The target is bL21, a protein of the large subunit of the bacterial ribosome. Its site spans β-strands and nearby loops, combining the hydrophobic I5, L40, A41, L48 and L50 with the polar or charged Y3, K7, Q12, R14, D47 and D52.

Target sequence: MSYAIIKTGGKQYRVRQGDRLRVEKLAGDVGAEISLDSVLALGGGADLKLGDGLGLVTAKILAHGRGRKIRIWKSKRRKGYEKRQGHRQSYTEIQITALPA

Starting antibody Fv: VH: EVQLVQSGAEVKKPGESLKISCKGSGYTDDPLFLGWVRQMPGKGLEWMGIIDPFGSGSRYSPSFQGQVTISADKSISTAYLQWSSLKASDTAMYYCARLDFTKFGTWFWGQGTLVTVSS VL: DIVMTQSPDSLAVSLGERATINCKSSQSSLSSFNGKSLFAWYQQKPGQPPKLLIYWASTLESGVPDRFSGSGSGTDFTLTISSLQAEDVAVYYCQQLSGNPHTFGQGTKVEIK

The two are predicted to dock like this:
Amino acid sequence: MSYAIIKTGGKQYRVRQGDRLRVEKLAGDVGAEISLDSVLALGGGADLKLGDGLGLVTAKILAHGRGRKIRIWKSKRRKGYEKRQGHRQSYTEIQITALPA
Amino acid sequence: EVQLVQSGAEVKKPGESLKISCKGSGYTDDPLFLGWVRQMPGKGLEWMGIIDPFGSGSRYSPSFQGQVTISADKSISTAYLQWSSLKASDTAMYYCARLDFTKFGTWFWGQGTLVTVSS
Amino acid sequence: DIVMTQSPDSLAVSLGERATINCKSSQSSLSSFNGKSLFAWYQQKPGQPPKLLIYWASTLESGVPDRFSGSGSGTDFTLTISSLQAEDVAVYYCQQLSGNPHTFGQGTKVEIK
């Protein structure tokens, strides 16, 4: 089964057509089809392709949201200062629609 | 932090078979691709091929296609380099290396496996 | 295959002096990815595996002394050691990561004069 290694939001993912995954926030409306241009490798057949020029991975944006809270080490001072302490990572959920030919 | 641990040095005769190994340990969430590099005595580095132990597929340098077999066992994050019939000219240091995708494919190296084939 | 040719093949430099190693690609221009050249330099000290020094042509790997620097793009790349130290005696290899296979230069041996 064919797969790609992609990089988005500073992380690397092994993806196959049809996979659903959450990645760092991407631009675009829900339902839009987007191209992911950071394709680092293609595998799943007898060959393993590396380097540049491997093509694009296409995906459909399924949702945008805010996920898990991230602990922030900030509050040393309280006097006269108001700050939100919770921070949730923004994410985009995508479904992989095609791998490069 | 990922470490690569290669199998120990080998002393063989021409015509014998051999399979050497490279295990990735200290695993991260990043994809693990393992490659093999030959260094003949006093010579430079030669890329032999690469494999993805968790997916499928491998790629050989044209110079090594049909000369060696690169395989993997995904259950133990291990890649193998194998000869069916060693030649004296196979005497070399064999390095395993991991692609570091955070740097778009630069290599992190194992300690090497010295293979000596004497006639 | 993309051929990487280093010059010189060997280099003898006095302690504290500058060492310069060149690497030239047979391909007219090595690819970049997000503006970063797919090119690296490795150091191999006697009896040791290669060690990454510089990636993306000019970015020092963590823990590499700043006397090492890299420059160049396209087809011509340079590794410079601004003030050679005794521990810099090694063979230096360039590597392109643009094509398959990821080929290496033939190596440059650096020695103390």

Nothing here is measured: structures and effects on binding are all computed. Antibody residues carry HC (heavy chain) or LC (light chain), unprefixed residues are the target's, and numbering is sequential along each chain. The starting design is the first running best.

## Variant 1

HC D52Y/S56Y scores below the starting design. In CDR-H2, HC D52 hydrogen-bonds to Y3 and forms a salt bridge with R14, while HC S56 only grazes G44 and G45. The variant cannot be placed reliably, perhaps because it trades a useful charge for bulk.

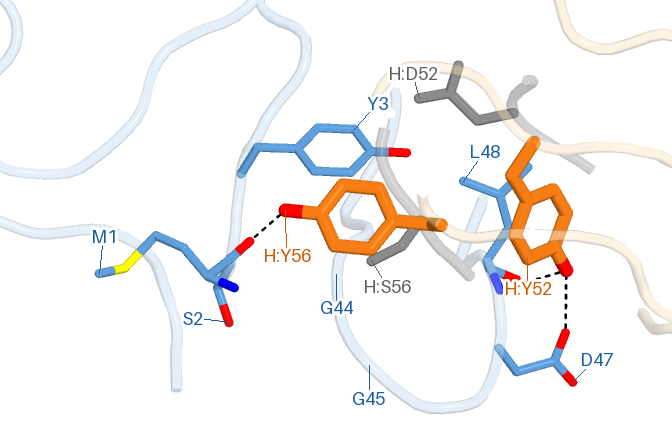
HC D52Y/S56Y near Y3, G44 and G45, with old side chains gray, new ones orange and target residues blue. Dashes in these pictures mark polar contacts in a single prediction; the text counts only contacts that most of the models share.

## Variant 2

HC F101I with LC S31K leaves predicted binding about unchanged and is not kept. The CDR-H3 phenylalanine rests on I5, L40 and A41; isoleucine only brushes A41 and L50, and the lysine hardly reaches L50. New contacts, including a hydrogen bond from LC N100 to D47, may compensate.

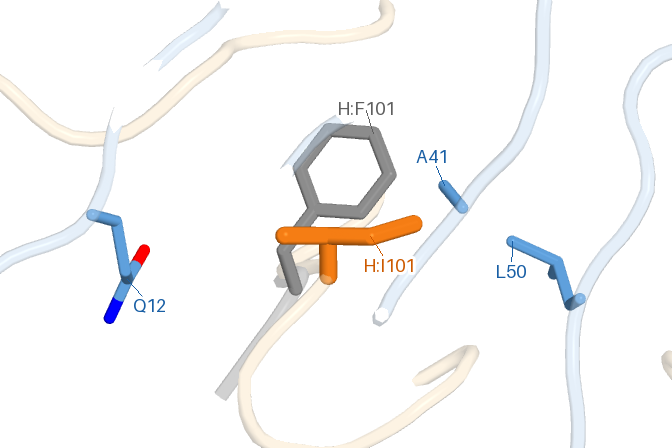
HC F101I near Q12, A41 and L50, with the old binder overlaid on the new pose.

## Variant 3

HC F54E with LC L97F is predicted to strengthen binding and becomes the running best. Glutamate keeps the phenylalanine's contact with R14 and adds a salt bridge. LC F97 merely skims G51, while the LC S32 backbone gains a hydrogen bond to target D52. Charge pairing is a plausible cause, though neither swap is tested alone.

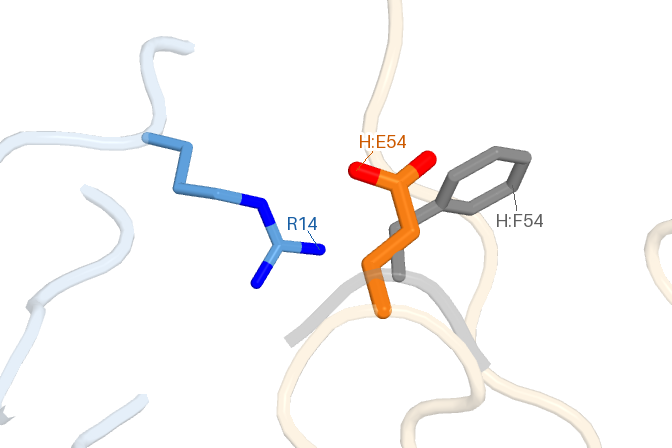
HC F54E beside R14.

## Variant 4

HC R59Y with LC L30I is a predicted loss. Arginine makes a salt bridge with D47 and a hydrogen bond to the L48 backbone. Tyrosine only lies against L48, apparently a poor exchange. LC position 30 stays peripheral.

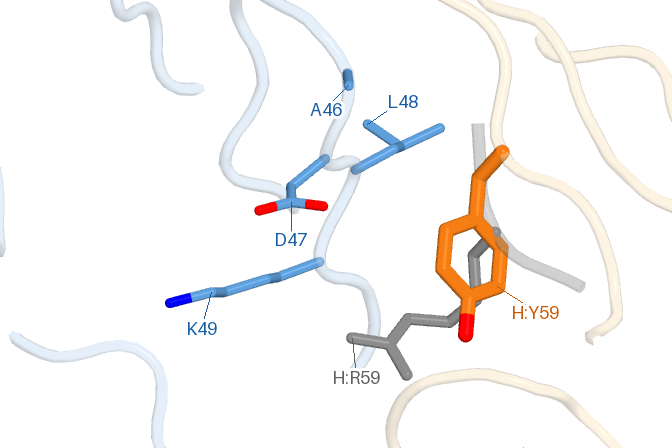
HC R59Y near D47 and L48.

## Variant 5

HC G55L with LC S31Q is predicted to weaken binding. Both marginal positions gain contacts: leucine with Y3 and R14, glutamine with the L50 backbone. However, HC F33 loses A41 and L50, and HC I50 loses L50, suggesting that the additions disturb more valuable hydrophobic packing.

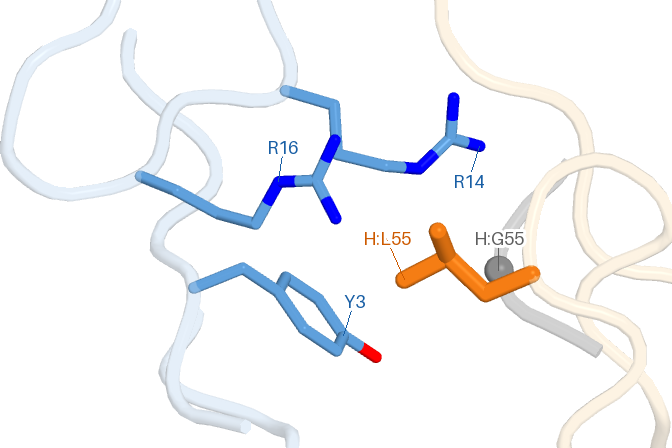
HC G55L near Y3 and R14, with the old binder overlaid on the new pose.

## Variant 6

HC S58D with LC S31A scores below the running best. HC S58 pairs backbone to backbone with A46 and L48; aspartate keeps only the L48 bond, possibly repelled by D47. LC position 31 remains marginal, but LC S32 loses its bond to target D52.

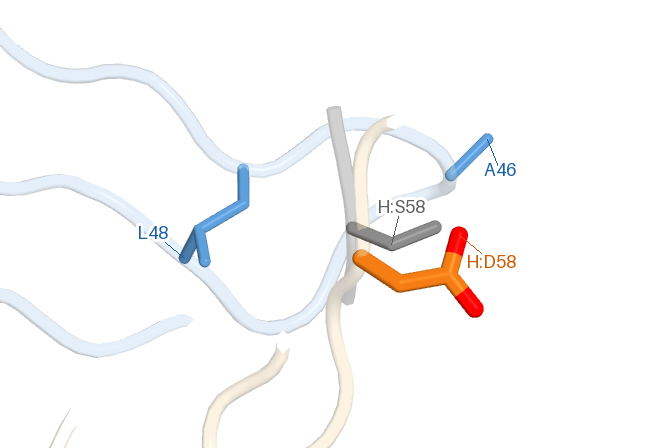
HC S58D beside A46 and L48.

## Variant 7

HC F33L with LC F33L scores about level with the running best, which stays. The heavy-chain leucine retains I5 and L48 but drops A41 and L50; the light-chain one keeps only S38 of the D37–L40 stretch. New CDR-H2 packing on Y3 and L48 may offset this.

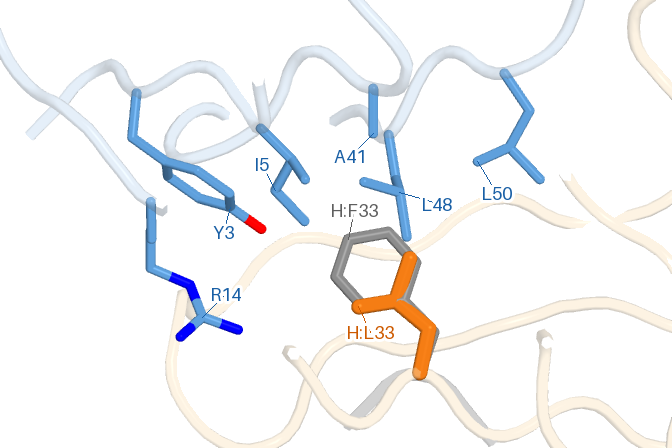
HC F33L among I5, A41, L48 and L50.

## Variant 8

HC F33Y/D52E brings a large predicted loss. The original pair covers the hydrophobic patch and bonds to Y3 and R14. With no dependable model of the new complex, an awkwardly buried hydroxyl or an overlong acid can only be guessed at.

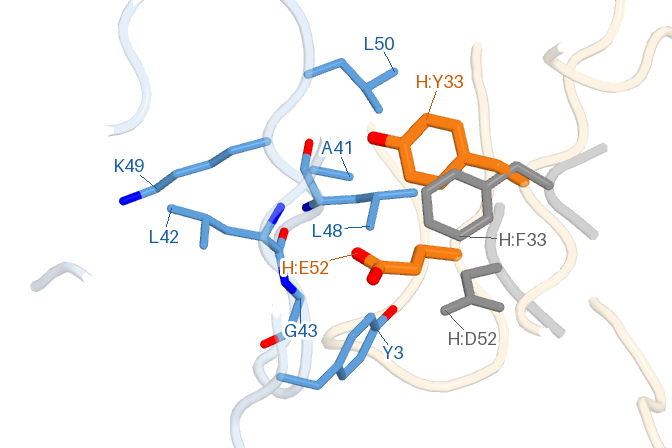
HC F33Y/D52E overlaid on the earlier pose, near Y3, A41, L48 and L50.

## Variant 9

HC D52Y with LC L38R is predicted to diminish binding sharply. LC L38 has little contact to lose, whereas tyrosine cannot reproduce the aspartate's salt bridge with R14. The variant's placement is too uncertain to reveal new contacts.

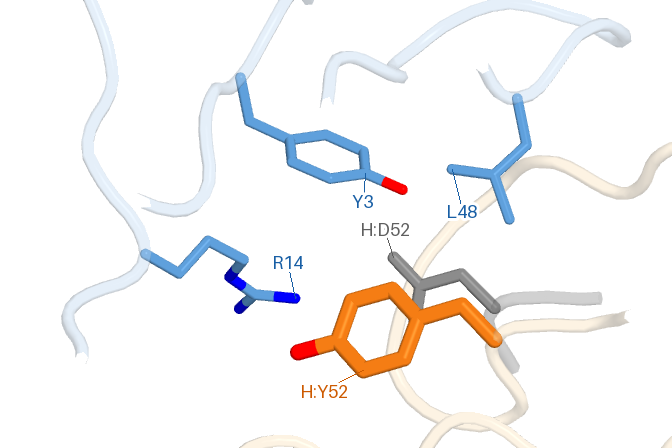
HC D52Y near Y3, R14 and L48.

## Variant 10

HC D52Y with LC N100S scores below the running best. Tyrosine leans on Y3 and R14 without the aspartate's hydrogen bond or salt bridge. The CDR-L3 serine keeps contact with L50 and adds a bond to its backbone, seemingly too little compensation.

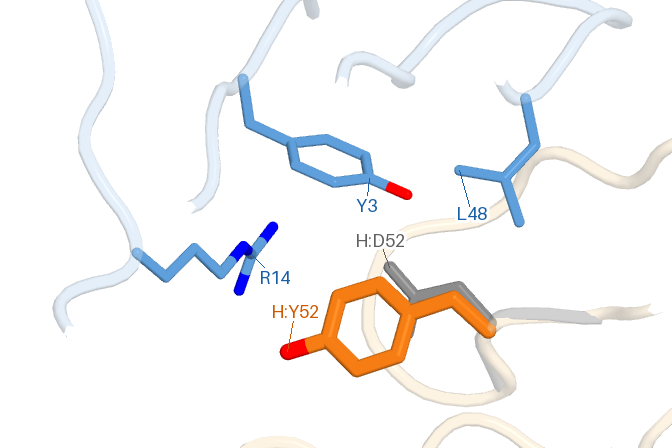
HC D52Y beside Y3, R14 and L48.

## Variant 11

For HC P31S/D52L, the predicted loss is large, and no trustworthy pose emerges. The swaps remove a CDR-H1 proline that sits on I5 and Q12, and the carboxylate serving Y3 and R14. Either could matter.

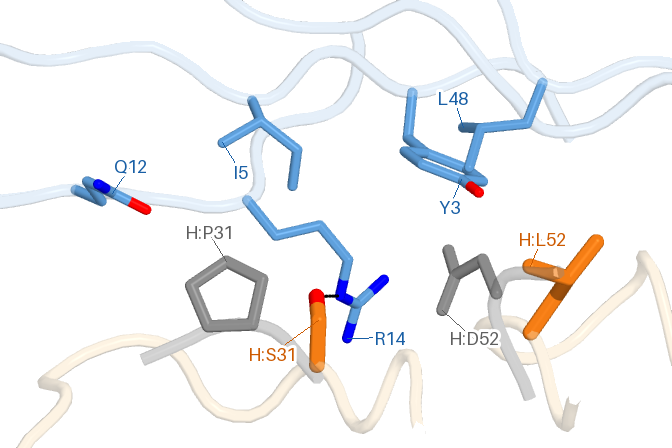
HC P31S/D52L near Y3, I5, Q12 and R14.

## Variant 12

HC R59H/F104W is predicted to boost binding and is carried forward. Histidine replaces the D47 salt bridge with a hydrogen bond and rests on L48; tyrosine lacked that bond, so a polar link may be what counts. In CDR-H3, tryptophan covers S38 and L40, where phenylalanine met K7 and L40. Either swap may contribute.

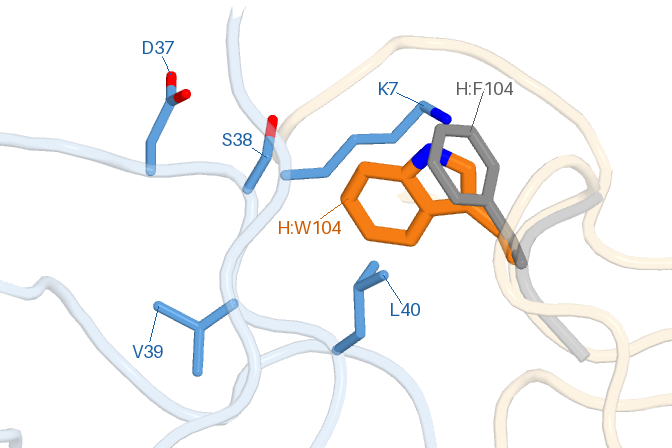
HC F104W near K7, S38 and L40.

## Variant 13

HC P31G with LC S32L scores far below the running best. Glycine gives up the proline's contact with I5 and may loosen CDR-H1. Leucine loses the serine's backbone bond to target D52, and HC S58 no longer pairs with L48.

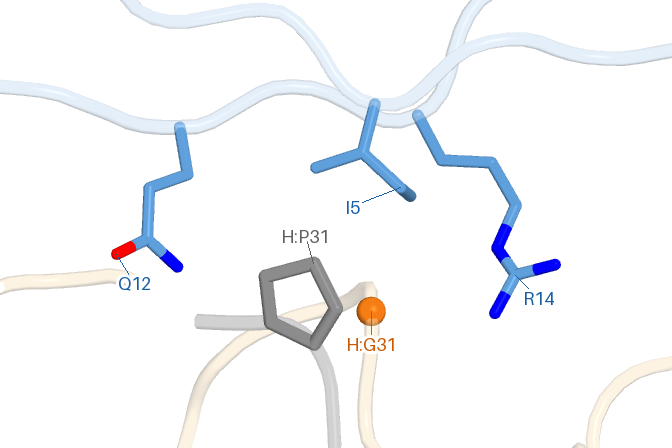
HC P31G near I5, Q12 and R14.

## Variant 14

HC G55L with LC F97L is predicted to weaken binding greatly. HC L55 again presses on Y3 and R14, which glycine scarcely meets. The pose shifts, and HC F33 and HC I50 again lose L50, suggesting that leucine acts as a wedge. LC position 97 makes little contact either way, though its reversal may also cost something.

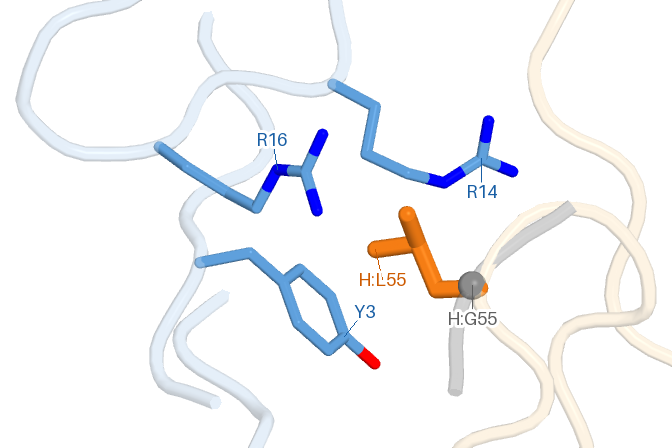
HC G55L near Y3, R14 and R16, with the old binder overlaid on the new pose.

## Variant 15

HC F101Y/T102Q gives a large predicted loss. Of the phenylalanine's partners, I5, Q12 and L40, tyrosine retains only L40, and HC F33 also loses I5. A hydroxyl may be unwelcome on this nonpolar surface. Glutamine, like threonine, only skirts K7 and Q12.

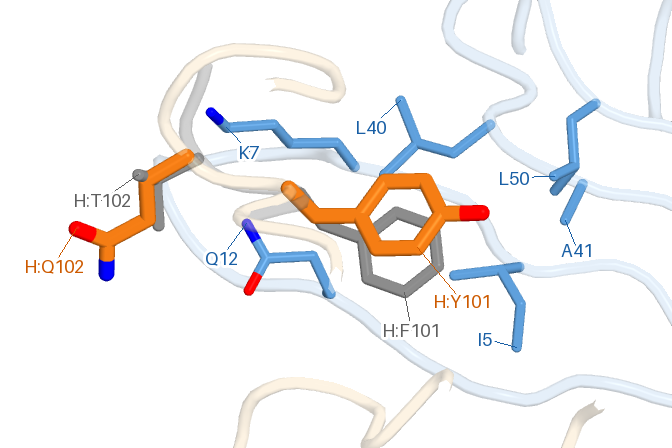
HC F101Y/T102Q near I5, K7, Q12 and L40.

## Variant 16

HC G55A/F101L is predicted to diminish binding. Alanine gains packing on Y3, but leucine holds only L40, letting go of I5 and Q12. It probably lacks the ring's reach.

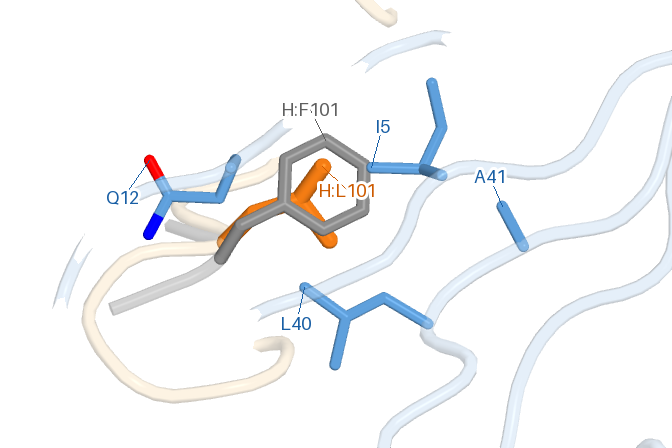
HC F101L near I5, Q12 and L40.

## Variant 17

HC G57A/T102D is a predicted gain and becomes the running best. Two glancing contacts firm up: alanine settles against the hydrophobic L48, while aspartate hydrogen-bonds to Q12 and, through its backbone, to K7. Its charge may also suit that lysine, but the swaps' contributions cannot be separated.

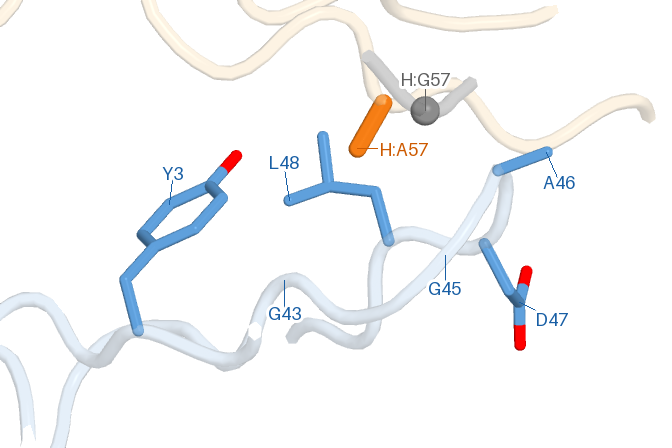
HC G57A near A46, D47 and L48.

## Variant 18

HC F101Q with LC L38N scores far below the running best. Glutamine exchanges packing on I5, Q12 and L40 for a backbone bond to Q12, and asparagine loosens the leucine's contact with target D52. HC P31 also leaves I5, so lost hydrophobic cover is a likely factor.

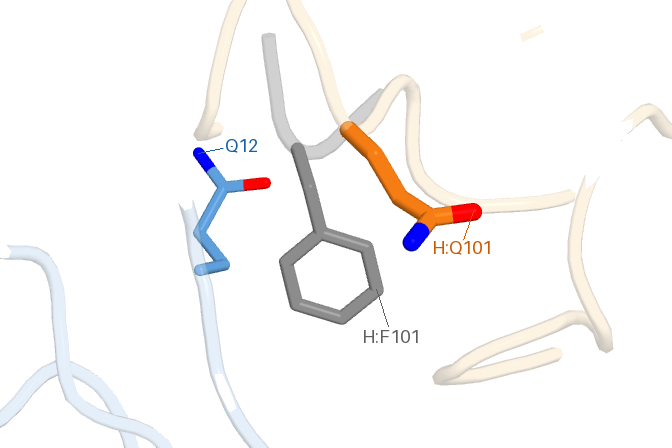
HC F101Q beside Q12, with the old binder overlaid on the new pose.

## The overall best

Variant 17 is the best design, carrying HC F54E/G57A/R59H/T102D/F104W and LC L97F. It scores far above the start, with a confidently predicted interface.

Final sequence: VH: EVQLVQSGAEVKKPGESLKISCKGSGYTDDPLFLGWVRQMPGKGLEWMGIIDPEGSASHYSPSFQGQVTISADKSISTAYLQWSSLKASDTAMYYCARLDFDKWGTWFWGQGTLVTVSS VL: DIVMTQSPDSLAVSLGERATINCKSSQSSLSSFNGKSLFAWYQQKPGQPPKLLIYWASTLESGVPDRFSGSGSGTDFTLTISSLQAEDVAVYYCQQFSGNPHTFGQGTKVEIK

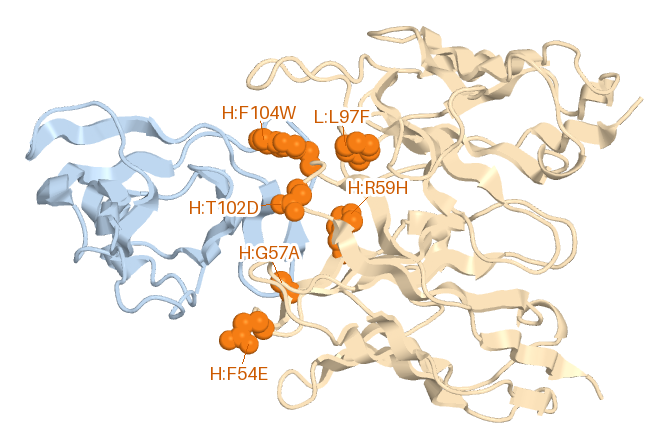
The final complex, with the target pale blue, the binder pale orange and changed side chains as orange spheres.

## What this target wants

The predictions favor hydrophobic cover for I5, L40, A41, L48 and L50, supplied mainly by HC P31, HC F33, HC I50, HC A57, HC F101 and HC W104. Leucine appears tolerable at HC 33, as does isoleucine at HC 101 in the starting background.

Around this patch they favor matched polar groups: HC D52 for Y3 and R14, another acid at HC 54, a hydrogen-bonding partner for D47 at HC 59, and HC D102 for K7 and Q12. The HC S58 backbone pairs with A46 and L48, while light-chain serines bond to target D52.

Since all swaps come in pairs, single-position lessons remain inferences. The predictions argue against replacing HC D52 or HC P31, enlarging HC G55, or putting tyrosine, leucine or glutamine at HC 101.